A nanobody against a TlpA family protein disulfide reductase

The target, a TlpA family reductase from Actinomycetota: MHRRAIAVTTLVGCLLAACSSGKASPFFIRLSGRMPAVSGTTLLGESFGSADYTGKIVVVNFWNYDCPPCRQEQPVLQADWASLRSKGVSFVGVMFVGGVPAWPGDQAAARAYLQQFGVTYPVLVDDHSSIARSFAIQGIPTTVIADGNGQLRFRVLGRVRSGQLEQLINELG

The starting nanobody: QVQLQESGGGLVQPGGSLRLSCAASGSPVSDYYMGWYRQPPGKQREWVATIDPEGIIDYADSVKGRFAISRDNAKNTVYLQMNDLKPEDTAVYYCNAWLFFFHSWGQGTQVTVSS

Folding the sequences together gives this model.
Amino acid sequence: MHRRAIAVTTLVGCLLAACSSGKASPFFIRLSGRMPAVSGTTLLGESFGSADYTGKIVVVNFWNYDCPPCRQEQPVLQADWASLRSKGVSFVGVMFVGGVPAWPGDQAAARAYLQQFGVTYPVLVDDHSSIARSFAIQGIPTTVIADGNGQLRFRVLGRVRSGQLEQLINELG
Amino acid sequence: QVQLQESGGGLVQPGGSLRLSCAASGSPVSDYYMGWYRQPPGKQREWVATIDPEGIIDYADSVKGRFAISRDNAKNTVYLQMNDLKPEDTAVYYCNAWLFFFHSWGQGTQVTVSS
Repeated sequence: MHRRAIAVTTLVGCLLAACSSGKASPFFIRLSGRMPAVSGTTLLGESFGSADYTGKIVVVNFWNYDCPPCRQEQPVLQADWASLRSKGVSFVGVMFVGGVPAWPGDQAAARAYLQQFGVTYPVLVDDHSSIARSFAIQGIPTTVIADGNGQLRFRVLGRVRSGQLEQLINELG
Repeated sequence: QVQLQESGGGLVQPGGSLRLSCAASGSPVSDYYMGWYRQPPGKQREWVATIDPEGIIDYADSVKGRFAISRDNAKNTVYLQMNDLKPEDTAVYYCNAWLFFFHSWGQGTQVTVSS
């Protein structure tokens, strides 16, 4: 109930502004507030926590290996990571399991997906969807950008298009 | 909101061909990421092919060159042409319609490639 009310209000504002101009644009909304903590074990078994992103712009991507638009955006995300990592930007992927429990086969499929696309940024397993819930994620792909002070700035709804993350991050100054 | 019904599965010998159909109702297939997935016996569901709203197509490496996805907007139907079938293609094949807040699965159609 509460998730639908919040999403509807935000989407209406974004859609009206974008649609009324007659120009198709990727959906994003502006955010405020403190970024929720992102920590855990990566799909490759490594630790990830605040030390990996404190003081940096953070791109948090919610995805799943079954998600066709997630697959479509993956080369764009990897290219953006390669370009932005030297500029004080951190990336982290969060595997969104939605309405199904995670199980060992899911992790194997996810690793194969990352290997296929050559993903080099850390990707966390969100087994109980605690990270996704703290970010109020309702659909994937969703990409959230926080600034270097740990403040939420943008939420991209749907796949990231070429050049979009760089444009939004440049807006942060 | 979109309802999907797969058909065209069956028993086929290695090297044979089948054409799967995914008939949609309730919404145009052109609004969705339309895809085919398969679940082999005792294994996890895996992605096979996708056609997006702009008509861009992609395939899993294991089927590239052998399978072809297509979309007929007038019939509101998506197809999977499967050629040069192998025993490892044996699975229940599912059609999927994906849109950010919503996604829908068909009931599946069995494809069996006997060795």

The site centers on target D66, C67 and the helical residues P68, P69, R71 and Q72. Alongside lie a hydrophobic patch around I140 and L157 and two arginines, R159 and R161. Initially, binder Y33 and W98 cover the prolines, binder F100 reaches the patch, and the framework meets target D66. Numbering runs sequentially along each chain, following no antibody scheme. All structures and binding effects here are computed, not measured.

1. The first variant changes D to L at position 52, I to H at position 56 and D to W at position 58, all in CDR2. Predicted binding is stronger, and this becomes the parent sequence. Where D58 had no lasting contact, W58 lies against target P68, R71 and Q72, plausibly supplying the gain. L52 gives up a hydrogen bond to target Q72, and H56 has no steady partner. The nanobody also shifts, adding framework contacts while E54 loses its salt bridges to target R159 and R161.

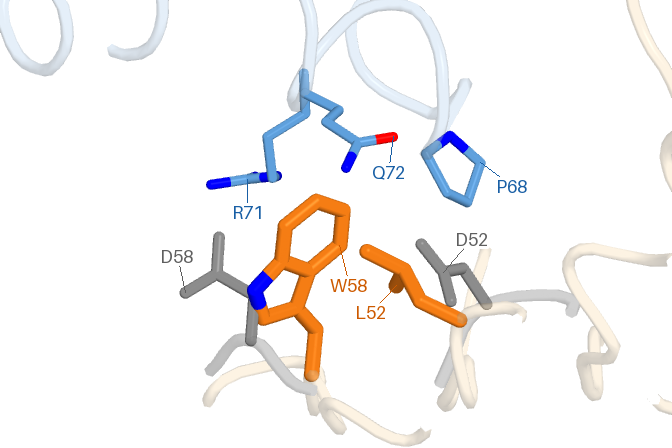
D to W at position 58 and D to L at position 52 near target P68, R71 and Q72, with old side chains gray, new ones orange and target residues blue. The close-ups each come from a single predicted structure, whose polar contacts are dashed; the text counts only contacts that most of the models share.

2. In CDR3, W to F at position 98 with F to G at position 100 is computed to be strongly unfavorable. In the parent, W98 contacts target C67, P68, P69, W103 and I140 and hydrogen-bonds to the I140 backbone, whereas F100 only grazes the surface. The variant cannot be placed reliably, but phenylalanine lacks the indole NH, and glycine may loosen the loop.

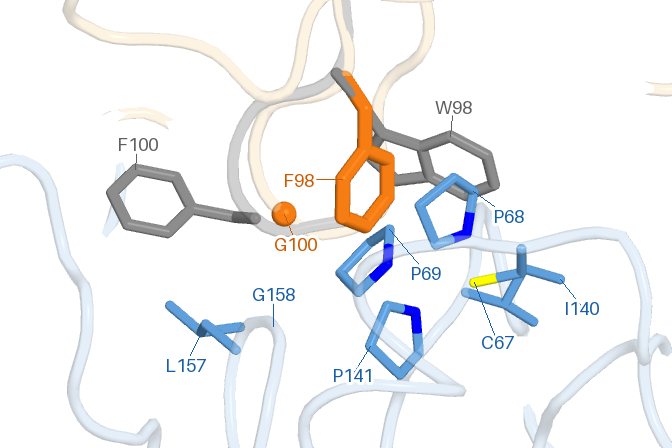
W to F at position 98 and F to G at position 100, overlaid on the parent pose near target P68, I140 and L157.

3. With Y to L at position 33, E to D at position 54 and W to F at position 98, predicted binding is far weaker. Y33, in CDR1, rests on target P68 and P69 and hydrogen-bonds to Q72 and R159. Leucine cannot make those bonds, and shrinking both residues over the prolines may explain why no clear binding mode emerges.

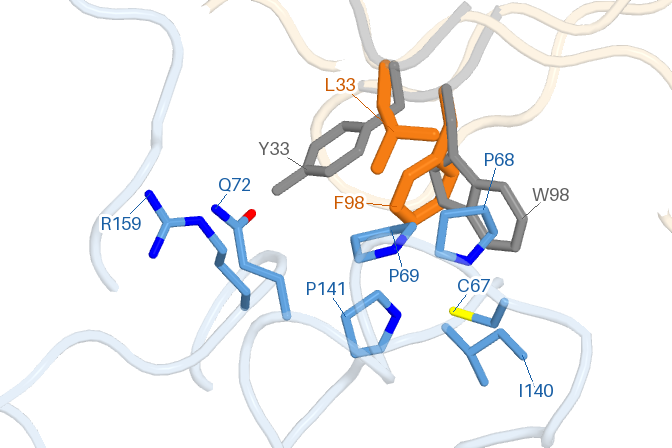
W to F at position 98 and Y to L at position 33, overlaid on the parent pose near target P68, P69 and Q72.

4. Pairing M to I at position 34 with W to N at position 58 makes predicted binding much weaker, leaving the placement uncertain. Asparagine probably cannot replace the broad face that W58 offers the target helix. M34 has no steady target contact, but it usually points into the nanobody core, so it could matter indirectly.

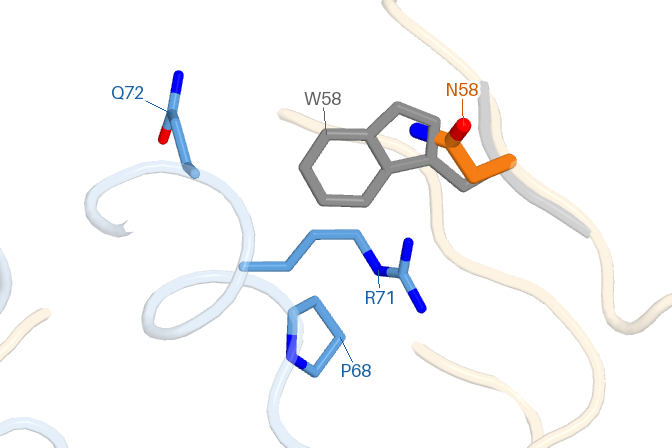
W to N at position 58, overlaid on the parent pose near target P68, R71 and Q72.

5. W to F at position 98 plus F to E at position 101 is computed to be very unfavorable. Binder F101 had covered target Q138, G139, I140 and L157. No dependable complex results, perhaps because burying a carboxylate there is costly and compounds the loss of the indole.

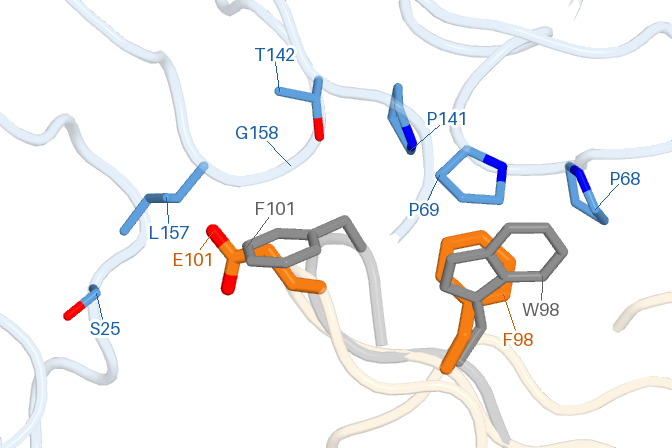
F to E at position 101 and W to F at position 98, overlaid on the parent pose near target P69, P141 and L157.

6. This variant combines W to E at position 58, F to I at position 100 and F to Y at position 101, and predicted binding is far weaker. The new contacts look reasonable: E58 forms a salt bridge with target R71, I100 meets target F27 and L157, and Y101 stays on the hydrophobic patch. An exposed ion pair may be poor compensation for the packing of W58.

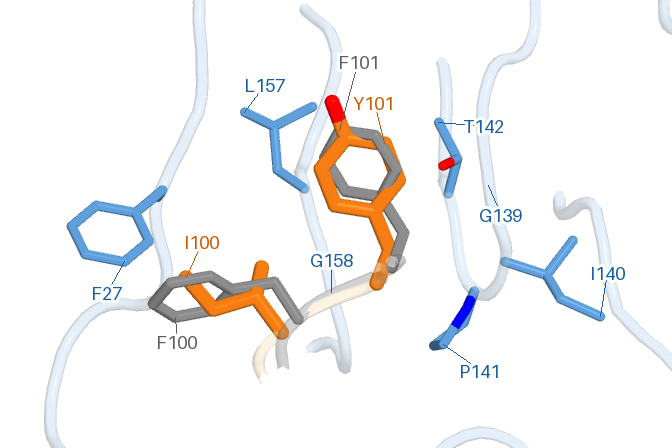
F to Y at position 101 and F to I at position 100 near target F27, I140 and L157.

7. Mutating Y to I at position 33, W to F at position 98 and F to A at position 101 greatly weakens predicted binding. The model finds no convincing arrangement. Each replacement is smaller, which presumably thins the cover over both the target prolines and the patch.

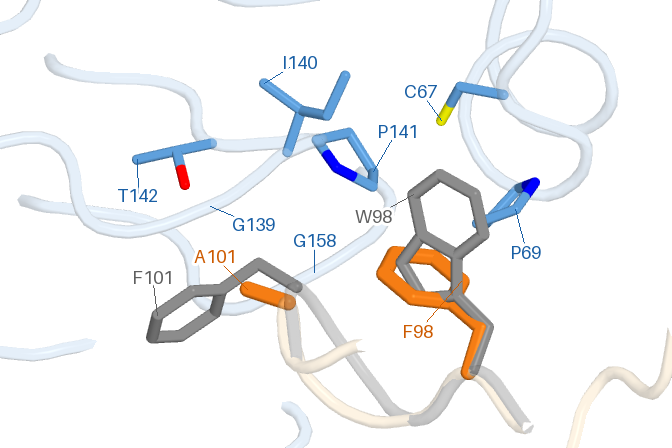
W to F at position 98 and F to A at position 101, overlaid on the parent pose near target P69, G139 and I140.

8. F to E at position 100 with F to M at position 101 is computed to be favorable, and both mutations join the parent sequence. Where F100 made only glancing contacts, E100 leans on target F27 and forms a salt bridge with R161. Flexible, nonpolar M101 keeps contact with target G139, I140 and L157. The charge pair is a likely contributor, though neither mutation is tested alone.

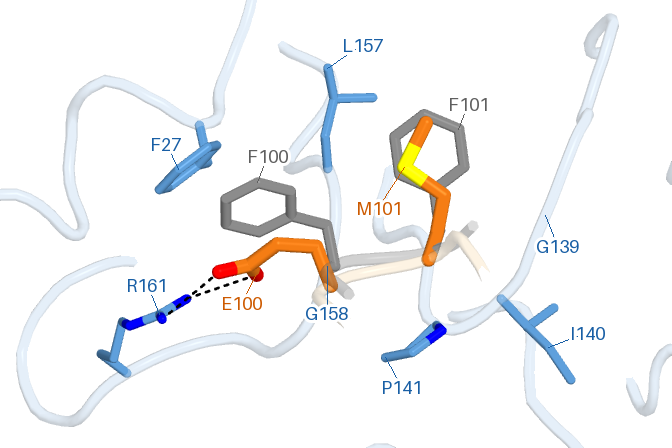
F to E at position 100 and F to M at position 101 near target F27, I140, L157 and R161.

9. After Y to W at position 33, E to K at position 100 and M to F at position 101, predicted binding is much weaker, with no trustworthy orientation. Lysine would put a positive charge near target R161, and tryptophan lacks the Y33 hydroxyl. F101 served in an earlier parent, making it the least likely cause.

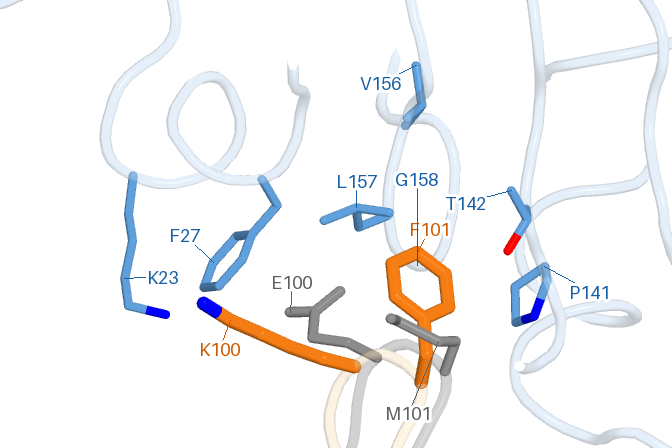
M to F at position 101 and E to K at position 100, overlaid on the parent pose near target K23, F27 and L157.

10. Together, Y to N at position 33, E to I at position 54 and M to A at position 101 are computed to be highly unfavorable. The geometry is unresolved, but isoleucine cannot keep the hydrogen bond that E54 now makes to target Q72. N33 and A101 would also offer less surface to the prolines and the patch.

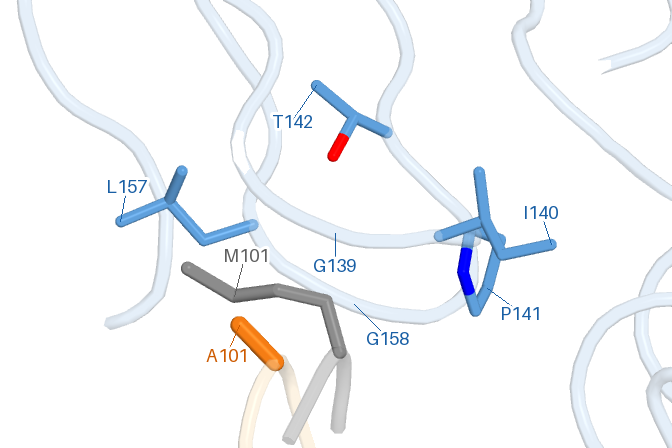
M to A at position 101, overlaid on the parent pose near target G139, I140 and L157.

11. Changing Y to W at position 33, T to D at position 50 and W to R at position 58 gives far weaker predicted binding and no reliable fit. All three original residues touch target P68. Charged groups probably suit its nonpolar ring poorly, and R58 may also repel target R71.

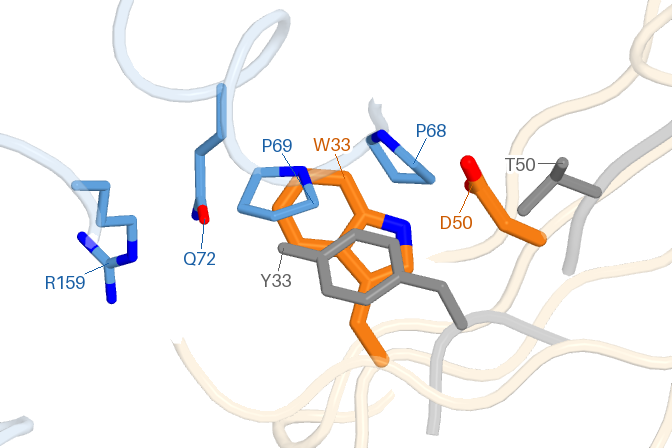
Y to W at position 33 and T to D at position 50 near target P68, P69, Q72 and R159.

12. The combination of W to E at position 58, W to F at position 98 and E to D at position 100 is computed to be strongly unfavorable. Losing both tryptophans around target P68 could explain the poorly defined complex. Aspartate keeps the charge but may fall short of target R161.

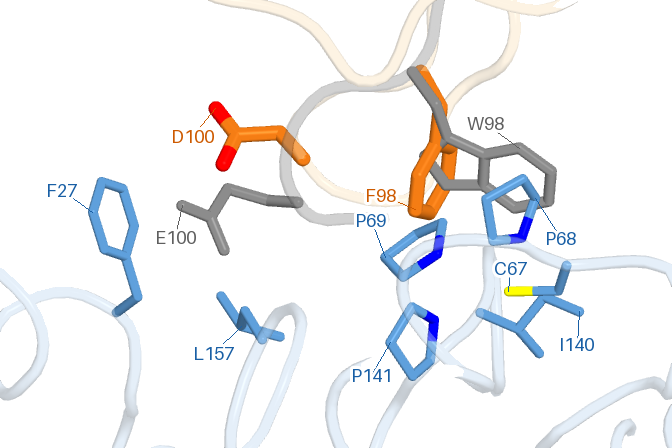
W to F at position 98 and E to D at position 100, overlaid on the parent pose near target F27, P68 and I140.

13. For Y to Q at position 33 with E to D at position 100, predicted binding is much weaker. Both interface tryptophans of the CDRs remain, yet the docking is uncertain. Glutamine can hydrogen-bond but has no ring to lay over the target prolines, and the shorter acid may add to the loss.

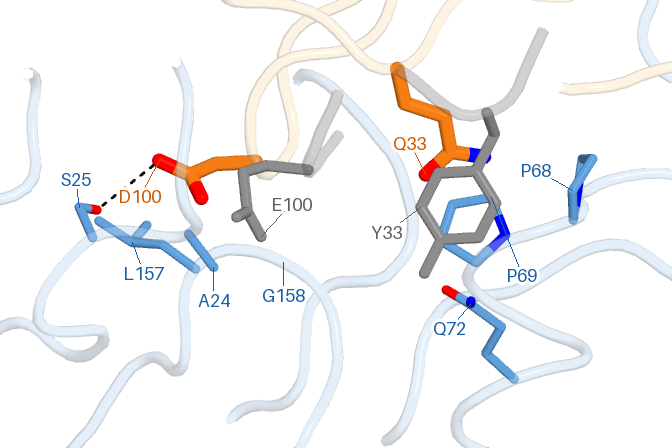
E to D at position 100 and Y to Q at position 33 near target S25, P68, Q72 and L157.

14. Y to L at position 33 alongside T to G at position 50 is computed to be very unfavorable, again without a settled binding mode. Leucine forfeits the hydrogen bonds to target Q72 and R159, while glycine removes a side chain from against target P68. Either loss could be responsible.

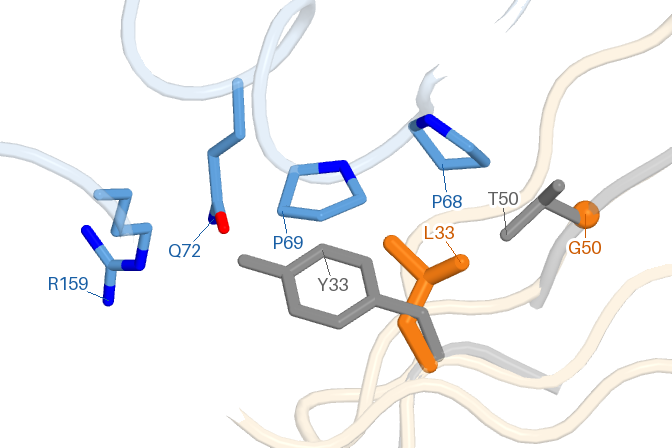
Y to L at position 33 and T to G at position 50, overlaid on the parent pose near target P68, Q72 and R159.

15. With L to Y at position 52 and W to I at position 98, predicted binding is far weaker. Y52 contacts target Q72 as leucine did. I98 keeps the target prolines but loses C67, W103 and I140, including the backbone hydrogen bond, and the nanobody shifts, with W58 leaving target Q72. The missing indole is the likelier cause.

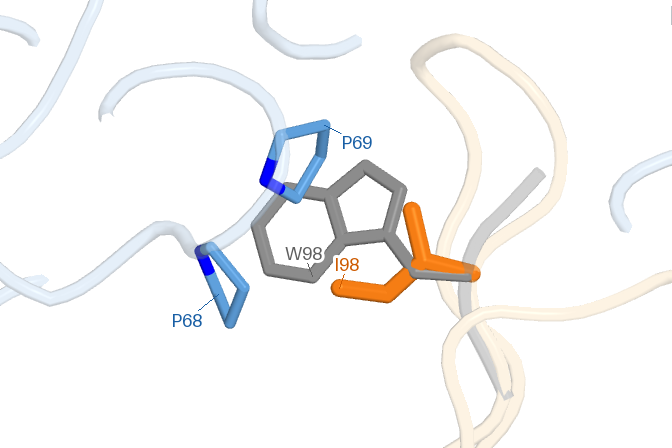
W to I at position 98 near target P68 and P69, with the parent overlaid on the new pose.

The best design is variant 8, with far stronger predicted binding than the start. It carries L52, H56 and W58 from variant 1, plus E100 and M101.

Its sequence: QVQLQESGGGLVQPGGSLRLSCAASGSPVSDYYMGWYRQPPGKQREWVATILPEGHIWYADSVKGRFAISRDNAKNTVYLQMNDLKPEDTAVYYCNAWLEMFHSWGQGTQVTVSS

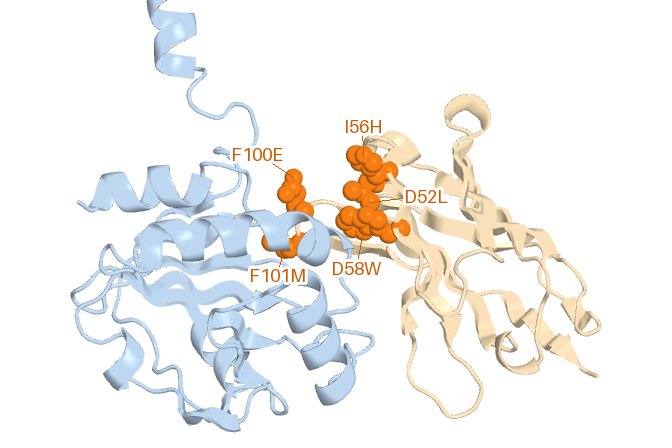
The final complex, with the target pale blue, the binder pale orange and side chains that differ from the start as orange spheres.

The predictions favor aromatic cover over the target's P68 to Q72 stretch: binder Y33 bonding to target Q72 and R159, W58 along the helix, and W98 reaching the target I140 backbone. Binder T50 and L52 support this cluster, while framework Y37 and W47 hold target D66. In CDR3, they favor glutamate at position 100 facing target R161, paired with a sizable nonpolar residue such as methionine at 101 against target I140 and L157.

Because mutations always come in groups, these individual roles are inferred. Still, every variant replacing binder Y33, W58 or W98 is predicted to bind far more weakly, even with another aromatic at 33 or 98. The predictions argue for keeping those three and, more tentatively, for avoiding charges against target P68, a positive residue at binder position 100, and a very small or acidic one at 101.